The target is a DUF222 domain-containing protein from Mycobacteriales, or possibly one domain of it.

Target sequence: MTSDANTDRVGGEPRELLLRAIACITITRDRGGGGILSGKLPQELAEPFTRALMRIEAELLLHDADLFTATSGETRTQSERRADAFTAMILRLDD

Starting nanobody, numbered sequentially along the chain: QVQLVESGGGLVQPGGSLRLSCAASGFSIKHANVGWYRQAPGKQRELVARFSVSGFIYYADSVKGRFTISGDNAKNTVYLQMNSLKPEDTAVYYCNAIDLREISLSGPNDYWGQGTQVTVSS

Predicted complex (target, then binder):
């Protein structure tokens, strides 16, 4: 039987791999008060990181599609959803 | 566990104002995407305003310029300030949250309050 162990996975990927991926990323502040994330992931970390991010983003997309009915107004962009997905991953890993 | 409790609804005349509150427990709103929805009798529930942890804010066209969503992290409470109210704003207003710390890949991820009635009538 497959199950998601709550201790070991974030976005369907091993927590340890994602933590190692985050360790390759630095945040520097720019003059506008924002942050720039930079780094280079080795292939064996980039794959699980990308998969986890995309899975979380897909869950957020399904939620957005389900709750937006008819609107001529503003919808959430993919980049906004990606930012929320990244935030969700970081917050889960910070546990 | 997780609970969202809306308050502040009531009867108000057209052109009036109300401030809705959504008190959250069991998670921190600073780590959540939160929103207000409303449902009039016989209608589908619709998104009114939404605020994400990433700082993005959405308002439905029908409420832009009249409604403002905000939050108070210290009180763990989300607000909807509703000004220039119209009879068309009459509905049950629901608070919704997704705790970004607890996203499940098998969904669903939404928490809902029980709602608060807003009635705009002369």
């Amino acid at each position: 039987m497959t199950s998601d162990a709550n201790t070991d996975r974030v976005g369907g990927e091993p927590r340890e791999l994602l933590l190692r991926a985050i360790a390759c990323i630095t945040i520097t502040r720019d003059r506008g008060g924002g942050g720039i994330l930079s780094g280079k992931l080795p292939q064996e970390l980039a794959e699980p990181f990308t998969r986890a991010l995309m899975r979380i983003e897909a869950e957020l997309l399904l939620h957005d599609a389900d709750l937006f009915t008819a609107t001529s107004g503003e919808t959430r962009t993919q980049s906004e959803r990606r930012a929320d997905a990244f935030t969700a991953m970081i917050l889960r890993l910070d546990d | 566990q997780v609970q969202l409790v809306e308050s502040g609804g009531g009867l108000v005349q057209p052109g009036g104002s109300l401030r809705l509150s959504c008190a959250a427990s069991g998670f921190s709103i600073k780590h959540a995407n939160v929103g207000w929805y409303r449902q009039a009798p016989g209608k589908q529930r619709e998104l009114v305003a939404r605020f994400s942890v990433s700082g993005f804010i959405y308002y439905a066209d029908s409420v832009k310029g009249r409604f403002t969503i905000s939050g108070d992290n210290a009180k763990n409470t989300v607000y909807l300030q509703m000004n220039s109210l119209k009879p068309e704003d009459t509905a049950v207003y629901y608070c919704n949250a997704i705790d970004l710390r607890e996203i499940s890949l098998s969904g669903p991820n939404d928490y809902w309050g029980q709602g608060t009635q807003v009635t705009v009538s002369s």

All structures and effects on binding described here come from prediction, and none from a laboratory test.

If the binder takes on the first trial's swap, serine 54 to isoleucine in CDR2, its engagement with the target will likely be impaired. A small hydroxyl gives way to a branched hydrocarbon, but neither version can be placed reliably on the target, so contacts offer no explanation. The starting design remains the incumbent, the best so far.

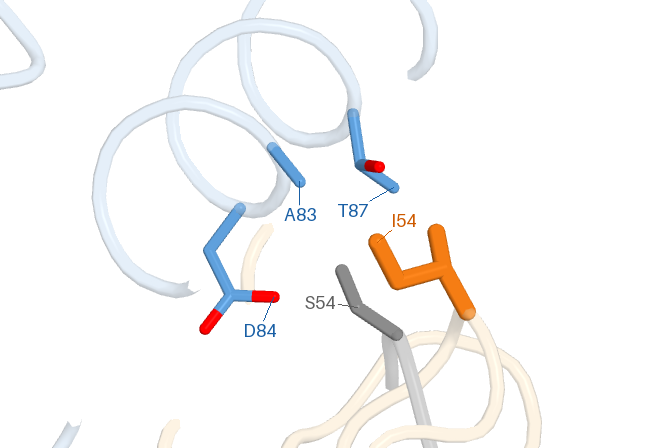
Serine 54 to isoleucine near target Ala83, Asp84 and Thr87, with the old side chain gray, the new one orange and target residues blue. Each close-up shows one of several predicted models, with close polar atoms joined by dashes; the text follows the consensus of the predictions, so the two can differ.

With leucine 105 to phenylalanine and glycine 107 to serine, both in CDR3, predicted binding holds steady. The new ring rests against the target's Ala58, Glu59 and Leu62, while the serine finds no lasting partner. The incumbent has no dependable pose to compare, and it stays.

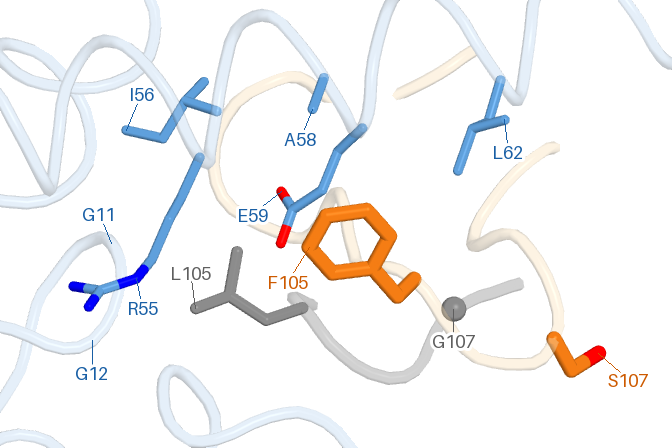
Leucine 105 to phenylalanine and glycine 107 to serine, near target Ala58, Glu59 and Leu62.

Computationally, the binder carrying leucine 100 to proline and arginine 101 to methionine compares unfavorably with the incumbent. These swaps constrain the CDR3 backbone and remove a positive charge, but the pose is still uncertain and the cause unknown.

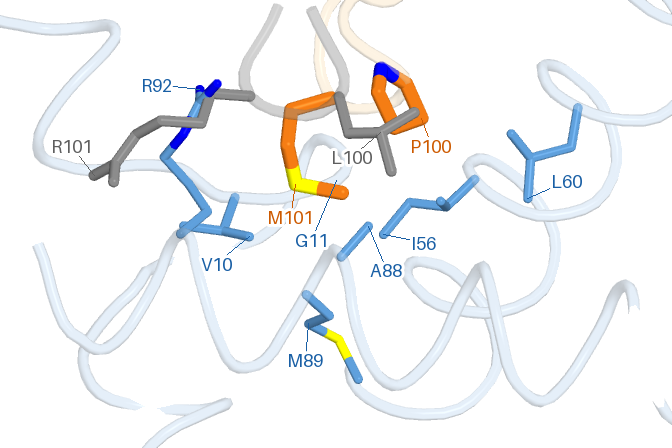
Leucine 100 to proline and arginine 101 to methionine near target Leu60, Ala88 and Arg92, with the old binder laid onto the new pose.

Swapping histidine 31 to isoleucine in CDR1 and phenylalanine 56 to arginine in CDR2 is predicted to destabilize the complex. Both positions lose a ring, though without a settled pose we cannot tie that to any contact.

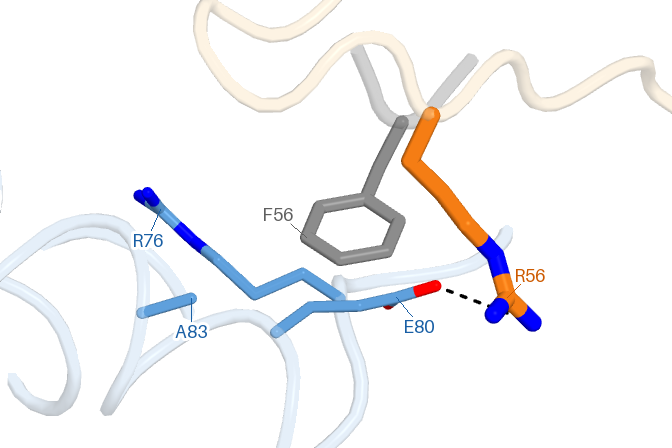
Phenylalanine 56 to arginine, near target Arg76, Glu80 and Ala83.

Next to consider are histidine 31 to tyrosine and arginine 50 to glycine, which together impair modelled binding. CDR1 gains a larger ring and CDR2 loses a long, charged side chain. The placement again remains unresolved, and both swaps are dropped.

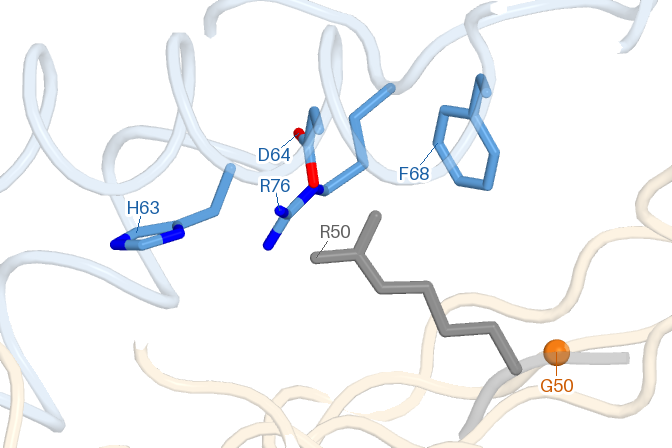
Arginine 50 to glycine, near target His63, Asp64, Phe68 and Arg76.

If the binder takes on serine 54 to glycine and arginine 101 to lysine, its engagement will likely suffer. The first removes a hydroxyl and the second preserves a charge, but no trustworthy pose shows what either does.

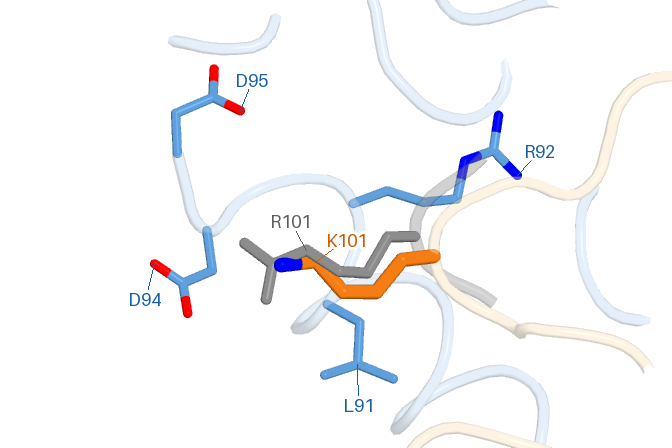
Arginine 101 to lysine, near target Leu91, Arg92, Asp94 and Asp95.

With isoleucine 103 to phenylalanine in CDR3, predicted binding improves greatly. Where there was no reliable pose, the ring now lies against Glu59, Leu60 and His63 on a target helix, and the residue's backbone hydrogen-bonds to target Arg92. A broad, flat side chain plausibly covers this patch well enough to anchor the loop. This design becomes the incumbent.

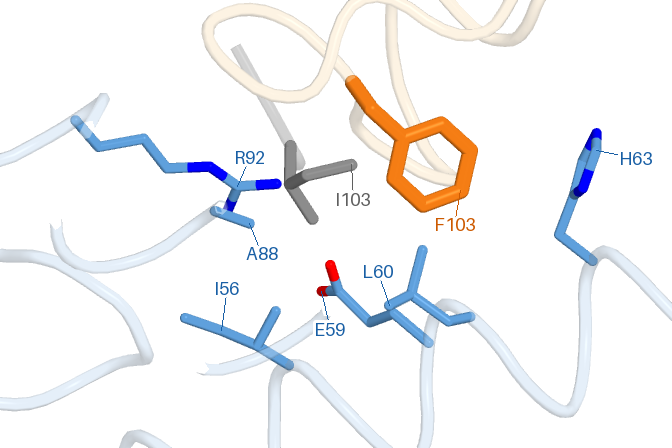
Isoleucine 103 to phenylalanine, with target Glu59, Leu60, His63 and Arg92.

In the computed complex, the binder carrying tyrosine 58 to lysine and leucine 100 to methionine compares favorably with the incumbent. In CDR2, Tyr58 has no stable partner, whereas lysine forms a salt bridge with Glu74 in a target loop. Methionine shifts position 100 from target Thr87 toward Leu60, keeping the contact with Ala88 and the backbone bond to Arg92. The binder's Ser54 also gains hydrogen bonds to target Asp84, although two CDR3 contacts with His63 disappear. Either swap could account for the gain, and both are kept.

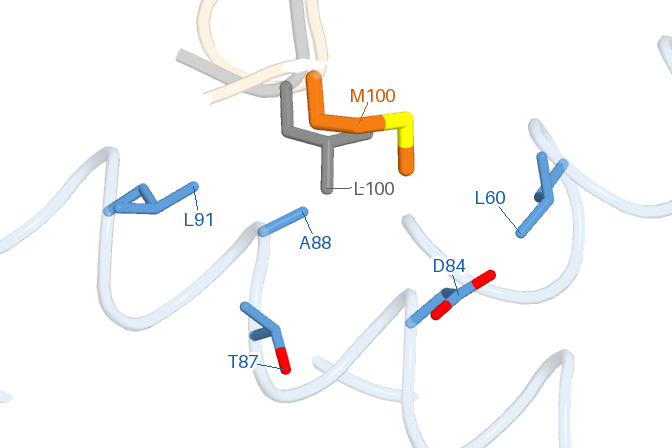
Leucine 100 to methionine, with target Leu60, Thr87 and Ala88.

The expected outcome of phenylalanine 56 to tyrosine and phenylalanine 103 to glycine is a less stable complex. Tyrosine sits against target Glu80 and Ala83 just as phenylalanine does. Glycine, however, only grazes Glu59 and Arg92, giving up the ring's packing and the backbone hydrogen bond. Leaving that patch uncovered is the likelier cause, though the swaps are not tested apart.

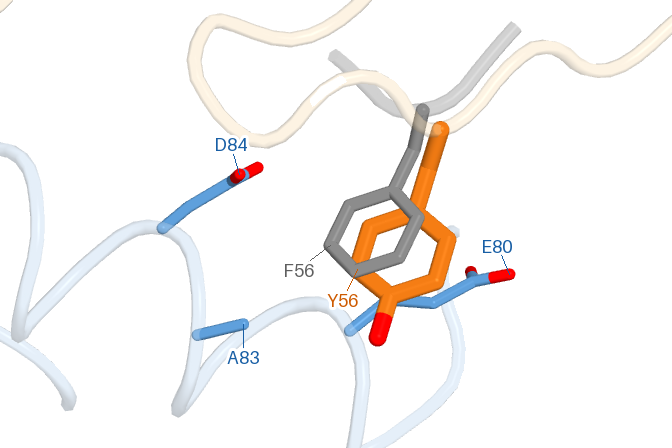
Phenylalanine 56 to tyrosine, with target Glu80, Ala83 and Asp84.

Now take serine 28 to arginine, asparagine 33 to aspartate and arginine 101 to lysine, which jointly improve predicted binding. Position 28 in CDR1 makes no consistent contact either way. Nearby, position 33 trades a hydrogen bond to target Asp84 for a salt bridge with Arg76, at the price of sitting near Asp84's like charge. Lys101 gives up arginine's salt bridge to target Asp95, instead leaning on Leu91 and bonding to the backbone of Asp94. The credit cannot be divided, and all three enter the incumbent.

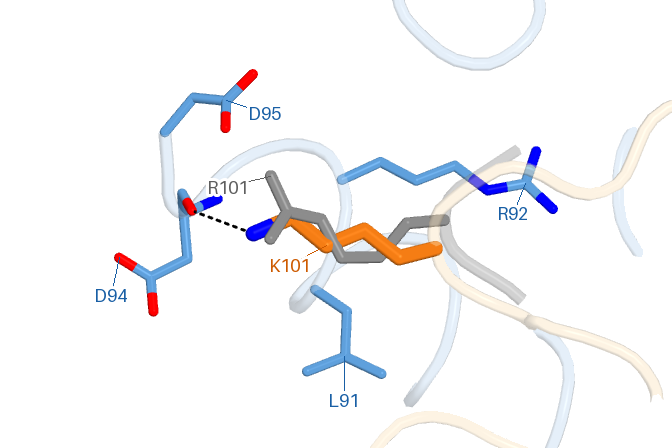
Arginine 101 to lysine, with target Leu91, Arg92, Asp94 and Asp95.

If the binder takes on phenylalanine 56 to proline, its hold on the target will likely loosen. The aromatic ring covers target Glu80, Ala83 and Asp84, while proline keeps none of these contacts. The binder's Ser54 also loses hydrogen bonds to Ala83 and Thr87, suggesting that proline disturbs the surrounding loop as well.

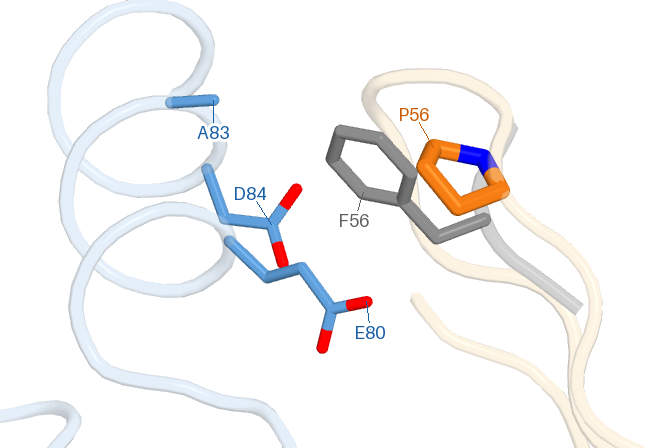
Phenylalanine 56 to proline, with target Glu80, Ala83 and Asp84.

With isoleucine 98 to serine, phenylalanine 103 to leucine and glycine 107 to aspartate, modelled binding is about unchanged. Ser98 still touches target His63 and adds a hydrogen bond to it. Leu103 retains His63 and the backbone bond to Arg92 but loses Glu59, and Asp107 finds no partner. The new bond may offset the lost packing. The incumbent stands.

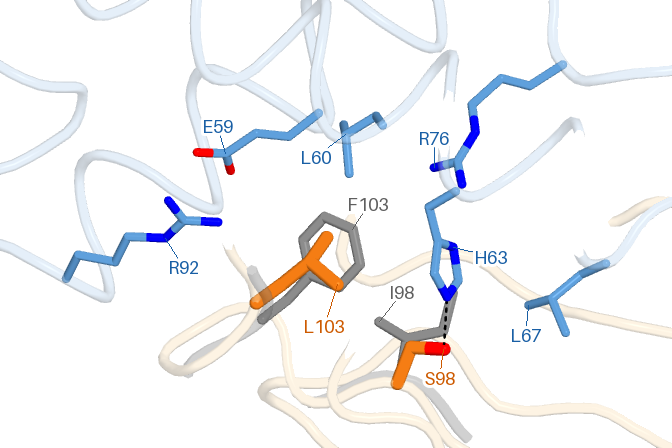
Isoleucine 98 to serine and phenylalanine 103 to leucine, with target Glu59, His63 and Arg92.

Computationally, the binder carrying serine 54 to aspartate and aspartate 110 to proline binds less well than the incumbent. Ser54 hydrogen-bonds to the side chains of target Asp84 and Thr87 and the backbone of Ala83. Aspartate keeps some hydrogen bonding but sets a negative charge beside Asp84, where repulsion is a plausible cost. Position 110 in CDR3 touches target His63 either way, though proline could also contribute to the loss.

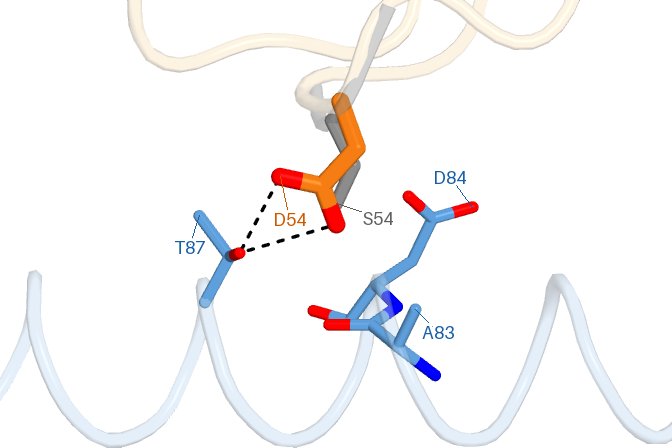
Serine 54 to aspartate, with target Ala83, Asp84 and Thr87.

Swapping serine 104 to threonine is predicted to leave the complex essentially as it is. The serine has no persistent contact and threonine merely brushes target Glu59, so an extra methyl at this CDR3 position seems to matter little. It is not kept.

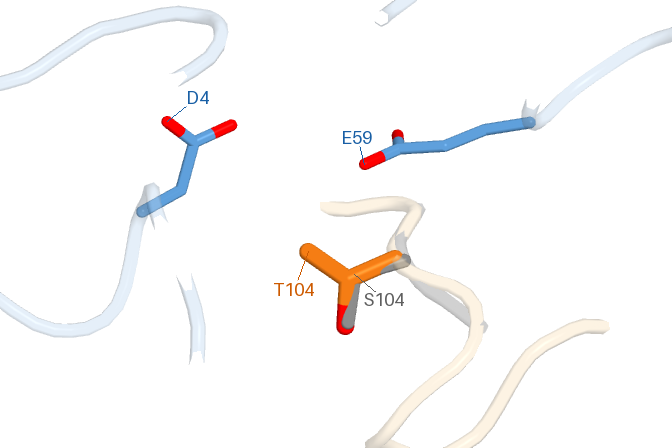
Serine 104 to threonine, near target Asp4 and Glu59.

Consider next serine 54 to arginine, which severely impairs predicted binding. A positive charge might seem a natural partner for target Asp84, yet no salt bridge forms. Arginine simply lies against Ala83, Asp84 and Thr87, and all of serine's hydrogen bonds vanish. The site appears to need a short hydroxyl side chain, consistent with isoleucine, glycine and aspartate also appearing in designs that fare worse.

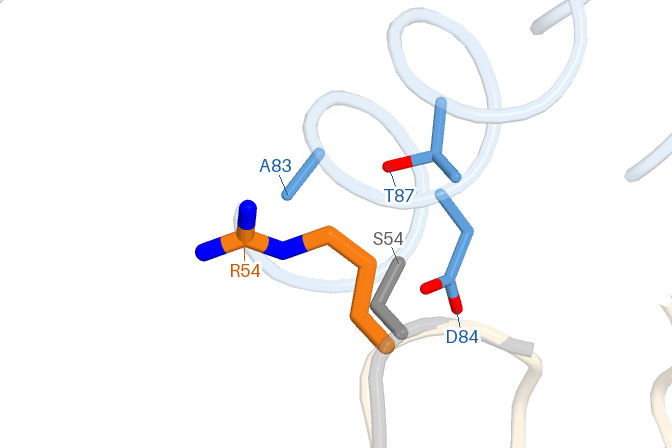
Serine 54 to arginine, with target Ala83, Asp84 and Thr87.

If the binder takes on methionine 100 to tryptophan and phenylalanine 103 to asparagine, its engagement will likely be enhanced. Tryptophan gives up methionine's contact with target Ala88 and spans Glu59, Leu60 and His63, taking over the patch from Phe103. Asn103 rests on Arg92 and hydrogen-bonds to the backbone of target Asn6 and Arg9, while the binder's Lys101 and Glu102 add bonds to Leu91 and Arg92, respectively. Position 103 can apparently spare its ring when another residue supplies one. The pair joins the incumbent.

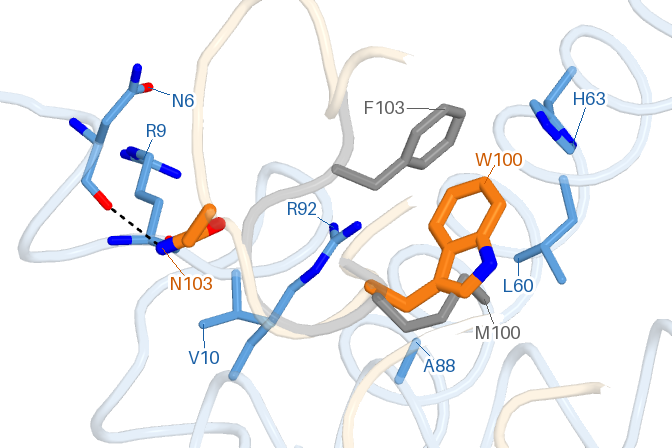
Methionine 100 to tryptophan and phenylalanine 103 to asparagine, with target Asn6, Arg9, Leu60, His63 and Arg92.

With tryptophan 100 to asparagine and glycine 107 to tyrosine, computed binding weakens. Asn100 keeps the backbone bond to target Arg92 but packs only against Ala88, abandoning Glu59, Leu60 and His63. The binder's Asn103 loses its contacts with Arg9 and Arg92, and Tyr107 lacks even glycine's faint touch on Glu59. Losing the large ring is the likelier explanation.

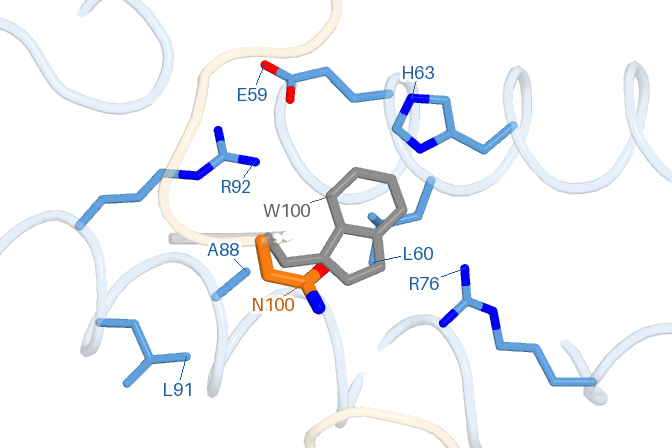
Tryptophan 100 to asparagine, with target Glu59, Leu60, His63, Ala88 and Arg92.

In prediction, the binder carrying serine 52 to alanine and glycine 107 to alanine compares unfavorably with the incumbent. Without its hydroxyl, position 52 in CDR2 loses a hydrogen bond to target Asp84, and the binder's Phe56 also slips off that residue. Ala107 has no steady partner. The missing hydroxyl probably matters, though this trial does not isolate it.

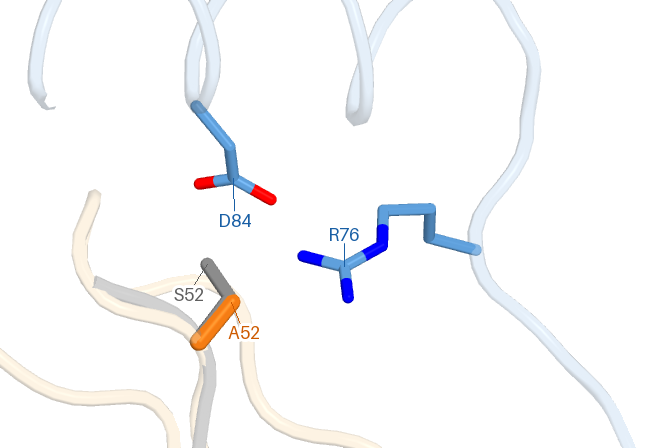
Serine 52 to alanine, with target Arg76 and Asp84.

The best design overall carries Arg28, Asp33, Lys58, Trp100, Lys101 and Asn103. It has a confidently modelled interface and is predicted to bind far better than the start.

Final sequence: QVQLVESGGGLVQPGGSLRLSCAASGFRIKHADVGWYRQAPGKQRELVARFSVSGFIKYADSVKGRFTISGDNAKNTVYLQMNSLKPEDTAVYYCNAIDWKENSLSGPNDYWGQGTQVTVSS

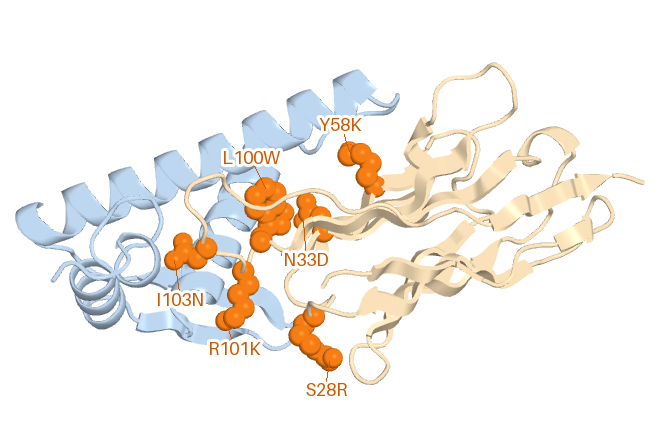
The whole final complex, with the target pale blue, the binder pale orange and the side chains that differ from the start as orange spheres.

The predictions favor a bulky CDR3 side chain over the target's Glu59, Leu60 and His63, best supplied by Trp100 alongside a polar Asn103, with backbone hydrogen bonds securing the loop to target Arg92. Around target Asp84, they favor small hydroxyls at binder positions 52 and 54 and an aromatic ring at 56. The binder's Lys58 and Asp33 complement the charges of target Glu74 and Arg76, and Lys101 reaches Leu91 and Asp94, though none of the three is tested alone. Framework Tyr37 and Trp112, never varied, lie against target Leu67 and Thr71.

The swaps at binder positions 104 and 107 show no evident benefit. The predictions argue against proline at 56, bulk or charge at 54, and small side chains at both 100 and 103, which leave the target's Leu60 patch uncovered.